# Recognizing a Hydrophobic Patch and Its Polar Rim on a PqqD Family Protein

The site on this PqqD family protein from Gammaproteobacteria posed a problem of mixed chemistry. Tryptophan, methionine and leucine offered a nonpolar surface, but beside them lay a proline-containing loop, exposed backbone groups and charges of both signs. A binder had to cover the oily patch while accommodating its polar rim.

Target sequence: MEHAHYFKRNAVYKAEGESISVVNVHENNTLTPLDPWMAMVVSLADGQHTIAQLIQHITALYPEGAPDNLVETIESVITRLIESEVIELTVRPSLLPYYLRMPMDEQDPKQATEMMIKDGFIQSELKQ

Starting sequence of the 64-residue helical minibinder: MSEAERIFEEAKEILRKNAKTKEEFLKELKIFKKRYKNKISPEEFNFVTLRLGRLKKDPKFWRR

Structure prediction before any mutation:
């Protein structure tokens, strides 16, 4: 895994405290809760930070130094998030669209829906 | 409650009772790590120890 790559959200999410659920906007906004590691990574996935920066940030949170397998843990979490299409890696920093930039609760629902349709993230219900 | 959540809450309570300084916190944390390292997955254990590290820096934890 290339640590110079950036990681960004590809899914709408809800946050309640430190808990995060992915919102399936294609299936009536059904929620899939994320485990704590996945929630932490998704909460930081703004497209403006590299995996190396993520590892450095988390390493600093351990009072006696990080565990030897921390990098393996973070890479495993990122891989699972990529496989479920919740995040994506990019070579360059990217600006998230409005509906991925902040938790769903903080969005204007009409603006979010219009922008999703405009971007092709969802389809208009009138599409035949 | 998950096993990881139960272990975190137990460790938090022990640390509140037994650790009055940051040095004592680190001593108790080492004992906790030896006791519980193999009771949950390495991924869960790494997150529990991260959460306990956050408590050391949290002024609310030390307030009593």
């Amino acid at each position: 895994m290339e640590h110079a790559h950036y990681f960004k959200r590809n899914a709408v999410y809800k946050a309640e405290g430190e808990s995060i659920s992915v919102v399936n906007v294609h299936e009536n906004n059904t929620l899939t809760p994320l485990d704590p590691w996945m929630a932490m990574v998704v909460s930081l996935a703004d497209g403006q930070h590299t995996i190396a920066q993520l590892i450095q940030h988390i390493t600093a949170l351990y009072p006696e130094g990080a565990p030897d397998n921390l990098v393996e843990t973070i890479e495993s979490v990122i891989t699972r998030l990529i496989e479920s299409e919740v995040i994506e890696l990019t070579v360059r920093p990217s600006l998230l669209p409005y509906y991925l930039r902040m938790p769903m609760d903080e969005q204007d629902p009409k603006q979010a829906t219009e922008m999703m349709i405009k971007d092709g993230f969802i389809q208009s219900e009138l599409k035949q | 409650m998950s096993e990881a959540e139960r272990i975190f809450e137990e460790a938090k309570e022990i640390l509140r009772k037994n650790a009055k300084t940051k040095e004592e916190f680190l001593k108790e944390l080492k004992i906790f790590k030896k006791r519980y390292k193999n009771k949950i997955s390495p991924e869960e254990f790494n997150f529990v120890t991260l959460r306990l590290g956050r408590l050391k820096k949290d002024p609310k934890f030390w307030r009593r």

Structures and outcomes alike came from computer prediction, and no assay decided any of them. Each trial mutated the best binder so far, called the template, and was judged against it.

At the start, the binder's third helix laid Phe47 and Leu50 against the target's Trp37 and Met40. Its second helix met the target loop running from Tyr62 to Asn69.

## The third helix and the target loop

In the model, the first trial, threonine 49 to valine, appeared to leave the binder better at binding the target. Threonine had only grazed the target's Tyr62, whereas valine packed against it. The two side chains are similar in shape, so exchanging a hydroxyl for a methyl probably gave the ring a more suitable nonpolar neighbour. Val49 entered the template.

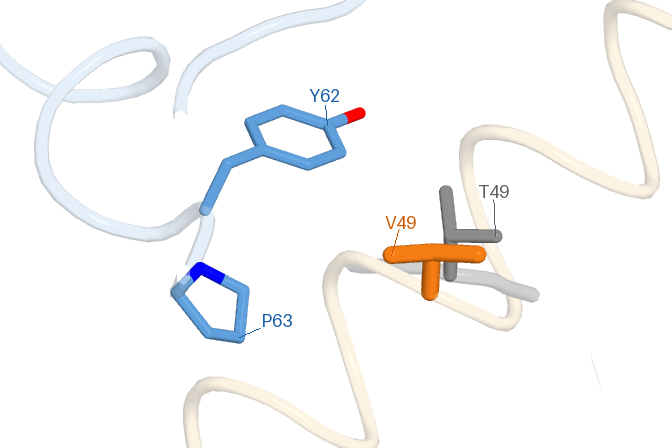
Threonine 49 to valine, with the old side chain in gray, the new one in orange and the target's Tyr62 and Pro63 in blue. In every panel, a dashed line is a polar contact in that particular model; the description keeps to bonds found in a majority of the models.

With asparagine 46 to methionine and glycine 53 to threonine in place, the binder was predicted to fall far short of the template. Asn46 had hydrogen-bonded with the target's Tyr62 and Asn69, while Gly53 had lain just within reach of its Leu61 and Pro63. The variant could not be placed reliably on the target. Lost polar bonding or added bulk might have been responsible, but the mutations could not be judged separately, and both were dropped.

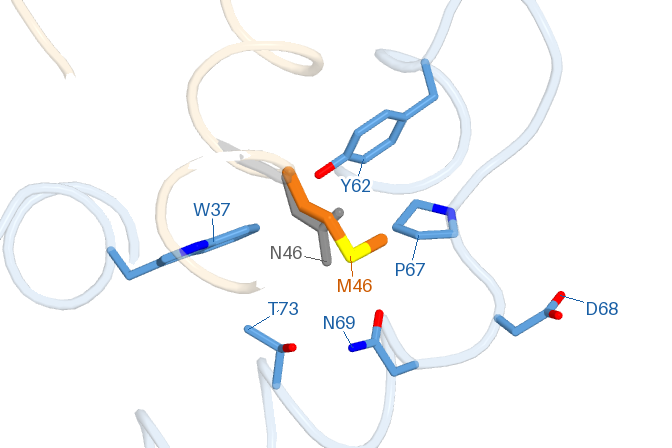
Asparagine 46 to methionine, overlaid on the earlier pose near the target's Tyr62, Pro67 and Asn69.

Per the model, lysine 33 to arginine together with lysine 56 to phenylalanine probably boosted affinity. Phe56 rested on the target's Pro63, which lysine had only brushed, and aromatic faces generally pair well with proline rings. Arg33 skimmed more of the target loop than lysine had, without a firm contact. Elsewhere, the binder's Leu29 left Pro63, and its Arg54 replaced Arg51 as partner to the target's Glu18. Both mutations were kept, although this trial could not divide the credit.

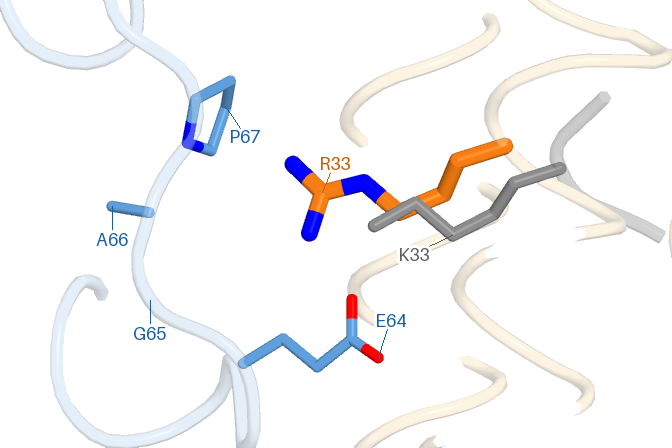
Lysine 33 to arginine beside the target loop from Glu64 to Pro67.

When it came to arginine 54 to lysine, predicted binding stayed where it was. Arginine's salt bridge to the target's Glu18 gave way to lysine packing on the target's Leu61. Either the bridge was worth little or the new contact made up for it. The template retained Arg54.

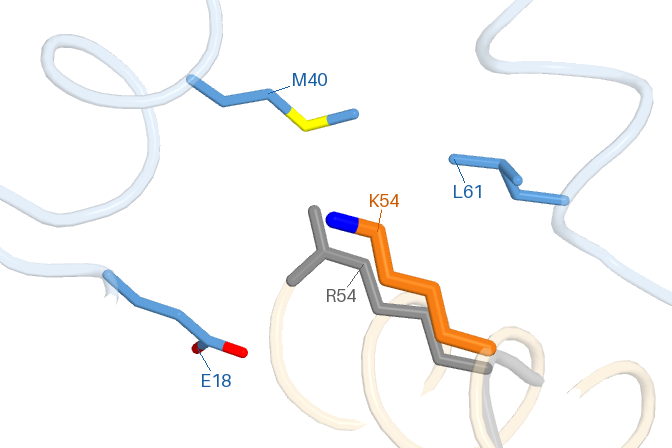
Arginine 54 to lysine, with the target's Glu18, Met40 and Leu61.

## The hydrophobic patch and its surroundings

Modelled binding under leucine 50 to valine and glycine 53 to tyrosine was severely impaired. Leu50 had nestled among the target's Trp37, Met40, Leu61 and Tyr62, and the variant yielded no trustworthy arrangement of the complex. The shorter valine may have left a hollow, or tyrosine may have crowded the place where glycine approached the target. Neither was adopted.

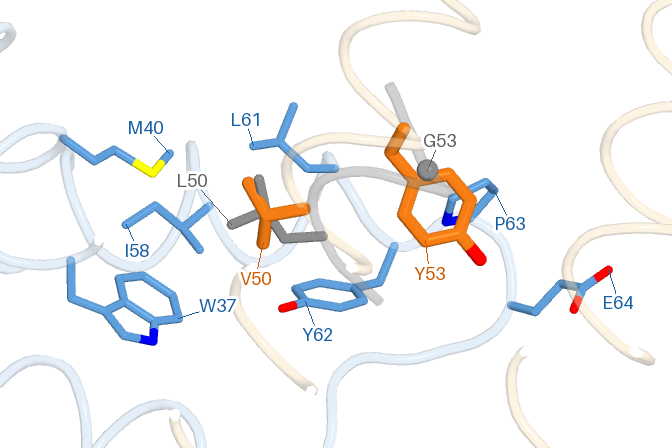
Leucine 50 to valine and glycine 53 to tyrosine, with target residues including Trp37, Met40, Leu61 and Tyr62.

In the model, arginine 33 to lysine combined with phenylalanine 47 to methionine appeared to leave binding no better or worse. Lys33 formed a salt bridge with the target's Glu64. Met47 kept the ring's contacts with the target's Pro36 and Trp37 but lost Met40. A flexible nonpolar chain seemed an adequate substitute, unless the new bridge was masking a cost. The template was unchanged.

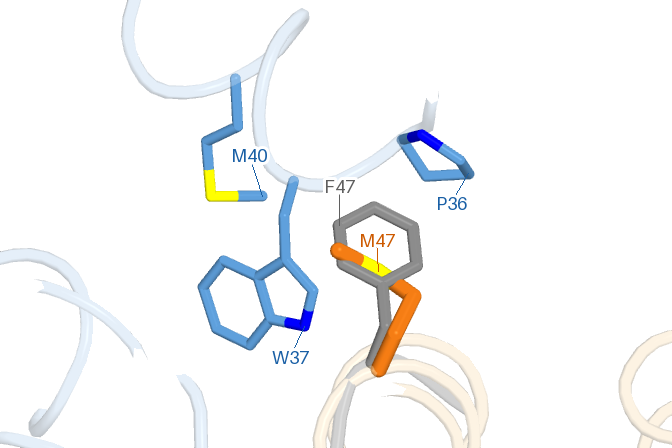
Phenylalanine 47 to methionine beside the target's Pro36, Trp37 and Met40.

With arginine 6 to lysine in place, the binder was predicted to match the template. Neither side chain, on the first helix, made a lasting contact with the target, and the charge was conserved. The bridge from the binder's Arg54 to the target's Glu18 disappeared, again suggesting that it was dispensable. Arg6 stayed.

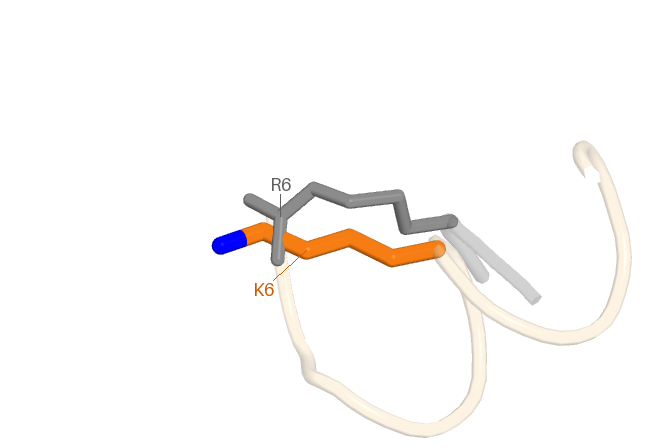
Arginine 6 to lysine, with no target residue near enough to be drawn.

Per the model, phenylalanine 47 to leucine probably lowered affinity a great deal, and it was discarded. Leucine held on to the target's Pro36 and Trp37 and lost Met40. Methionine had done the same, so the contacts alone did not explain the drop. Perhaps a flat ring or a pliable chain could fit this surface in a way that branched leucine could not.

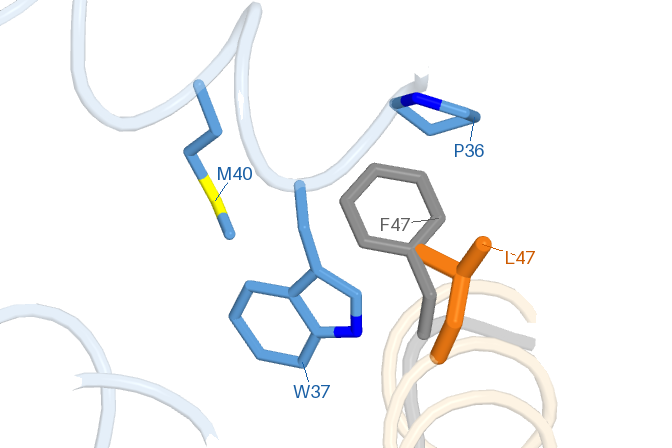
Phenylalanine 47 to leucine beside the target's Pro36, Trp37 and Met40.

## The polar rim

As for arginine 33 to lysine on its own, computed binding held steady. A salt bridge to the target's Glu64 replaced arginine's glancing contacts, and the binder's Arg51 regained the target's Glu18. This implied that Lys33 had hidden no large penalty from Met47, and that Phe56 had supplied the gain of the third trial. Arg33 remained in the template.

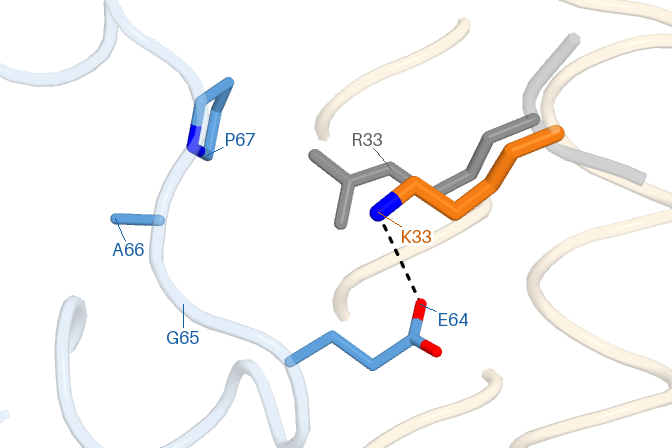
Arginine 33 to lysine beside the target's Glu64, Gly65, Ala66 and Pro67.

Predicted binding under asparagine 46 to aspartate was preserved. Aspartate, almost identical in shape, kept the backbone hydrogen bond with the target's Tyr62 and the packing on its Pro67, but lost the bond to its Asn69. That bond therefore seemed inessential. The template kept Asn46.

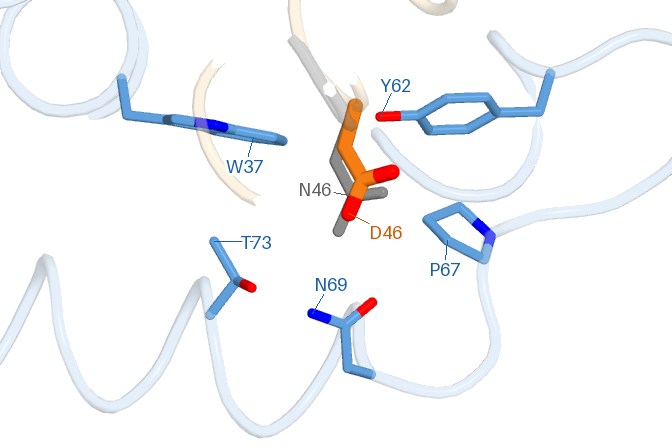
Asparagine 46 to aspartate, with the target's Tyr62, Pro67, Asn69 and Thr73.

In the model, glutamate 43 to asparagine appeared to make the binder worse at binding, and it was set aside. Glutamate had lain against the target's Trp37 and paired with its Arg80, despite the like charge of its Asp35 nearby. The shorter, neutral asparagine retained only the backbone hydrogen bond to Trp37. The lost packing and ion pair probably outweighed both the relief from repulsion and a renewed bridge from the binder's Arg51 to the target's Glu18.

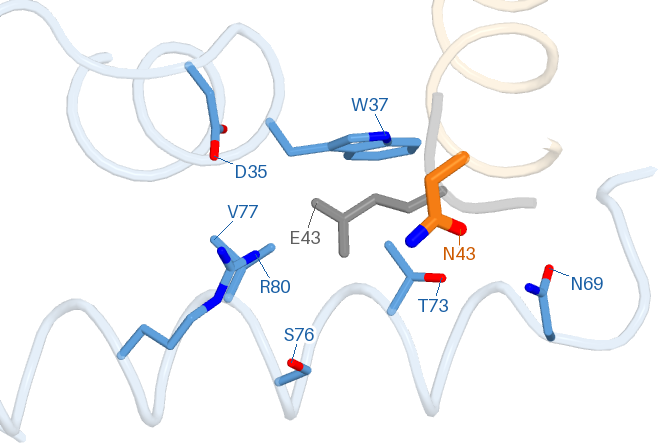
Glutamate 43 to asparagine, with target residues including Asp35, Trp37 and Arg80.

With asparagine 46 to phenylalanine in place, the binder was predicted to underperform the template by a wide margin, and the mutation was dropped. Phenylalanine kept the contacts with the target's Tyr62 and Pro67, and pressed against its Asn69 without hydrogen bonding. Since aspartate had given up that bond harmlessly, the likelier trouble was a large nonpolar ring in a small polar space.

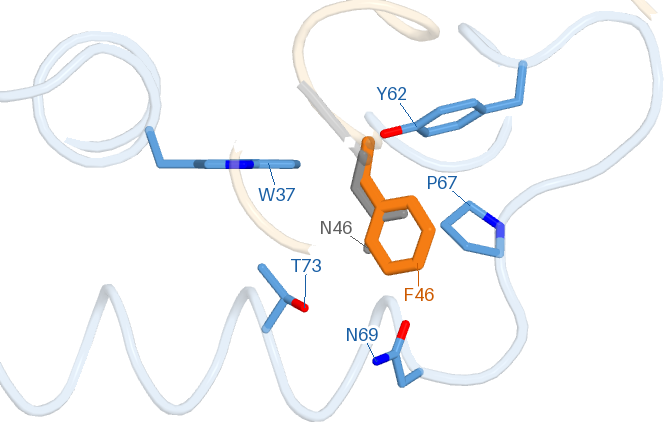
Asparagine 46 to phenylalanine among the target's Trp37, Tyr62, Pro67 and Asn69.

## The second helix and the scaffold behind the interface

Per the model, leucine 26 to lysine probably did not alter affinity. Both side chains, on the second helix, lay against the target's Pro63 and Glu64. Lysine's methylene groups presumably stood in for leucine's hydrocarbon surface. Leu26 was retained.

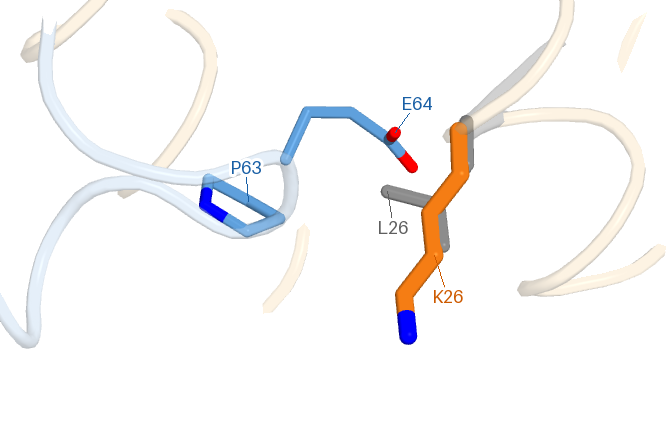
Leucine 26 to lysine beside the target's Pro63 and Glu64.

When it came to leucine 26 to tyrosine, predicted binding became far worse. Leucine had fitted against the target's Pro63 and Glu64, but the variant had no dependable placement from which to read new contacts. Given the tolerance for lysine, the rigid bulk of the ring was a more plausible cause than its polarity. The template stood.

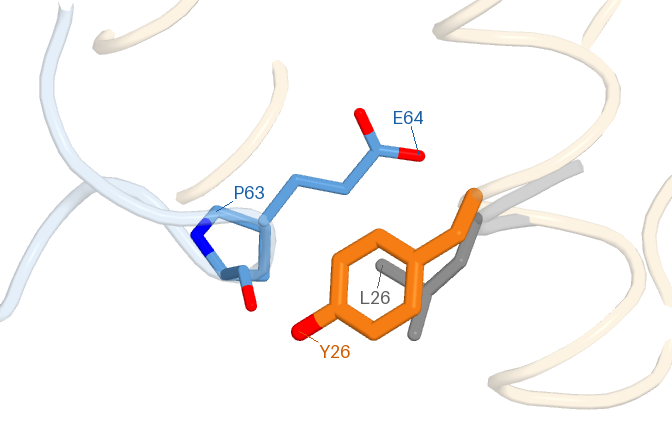
Leucine 26 to tyrosine, overlaid on the earlier pose beside the target's Pro63 and Glu64.

Modelled binding under alanine 11 to glycine was greatly improved. Neither residue, in the first helix, had a persistent contact with the target, and the binder's Lys57 even lost its hydrogen bond to the backbone of the target's Ala60. The contacts did not explain the gain. Glycine usually destabilizes a helix, though removing a methyl might have let the helices settle differently. Gly11 was carried forward.

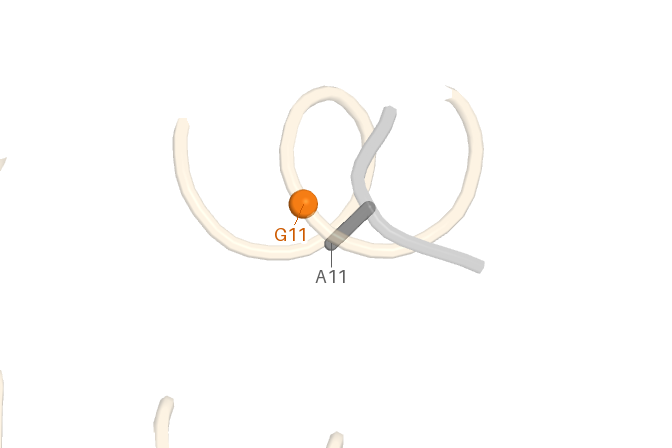
Alanine 11 to glycine, with no target residue close enough to be shown.

## The nonpolar face of the third helix

In the model, phenylalanine 56 to lysine appeared to leave the binder much worse at binding. Packing on the target's Pro63 dwindled to a slight touch. This isolated reversal supported the inference that the ring against proline was valuable, and Phe56 stayed.

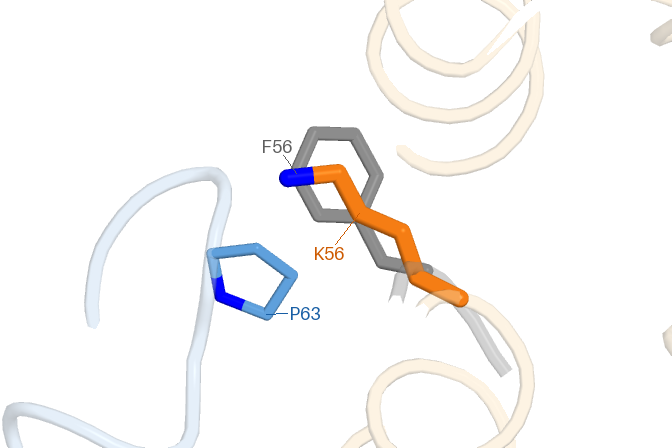
Phenylalanine 56 to lysine beside the target's Pro63.

With phenylalanine 47 to glutamate and valine 49 to threonine in place, the binder was predicted to trail far behind the template. No convincing complex emerged. Glutamate would have brought a charge onto the target's Pro36, Trp37 and Met40, where shedding water is costly, while threonine undid the earlier gain at its Tyr62. Their shares of the loss were unresolved, and neither was kept.

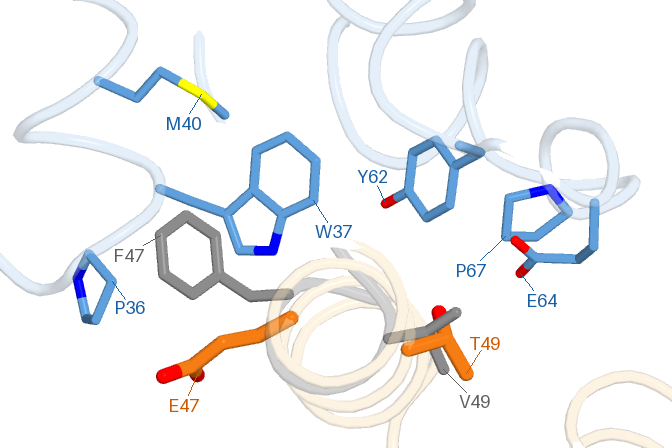
Phenylalanine 47 to glutamate and valine 49 to threonine, with the target's Pro36, Trp37, Met40 and Tyr62.

## The interface as a whole

The best design carried alanine 11 to glycine, lysine 33 to arginine, threonine 49 to valine and lysine 56 to phenylalanine. It was predicted to bind far better than the starting design, with a confidently modelled interface.

Final sequence: MSEAERIFEEGKEILRKNAKTKEEFLKELKIFRKRYKNKISPEEFNFVVLRLGRLFKDPKFWRR

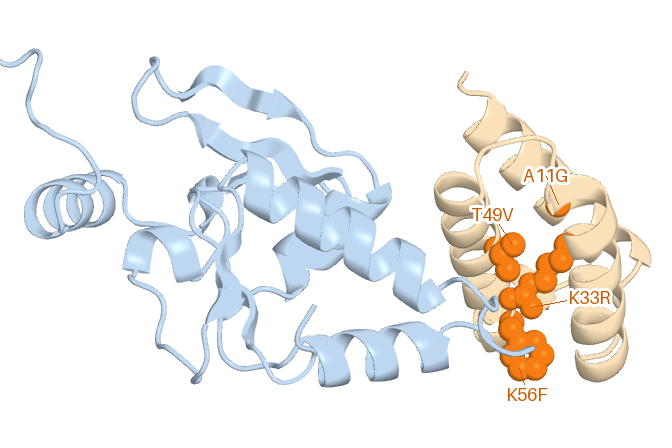
The final complex, with the target in pale blue, the binder in pale orange and the side chains that differ from the start as orange spheres.

The predictions favored a nonpolar face on the binder's third helix: Phe47 and Leu50 over the target's Trp37 and Met40, Val49 against its Tyr62, and Phe56 on its Pro63. At the rim, they favored glutamate at binder position 43, reaching the target's Arg80, and a small polar residue, asparagine or aspartate, at 46. Methionine seemed acceptable at 47, lysine at 26, and either arginine or lysine at 33 and 54. Glycine was preferred at 11, for reasons the contacts left open.

The predictions disfavored aromatic bulk at binder positions 26 and 46, leucine at 47, asparagine at 43 and lysine at 56. On the weaker evidence of paired mutations, they also argued against a charge at 47, a shorter side chain at 50 and larger residues in place of Gly53.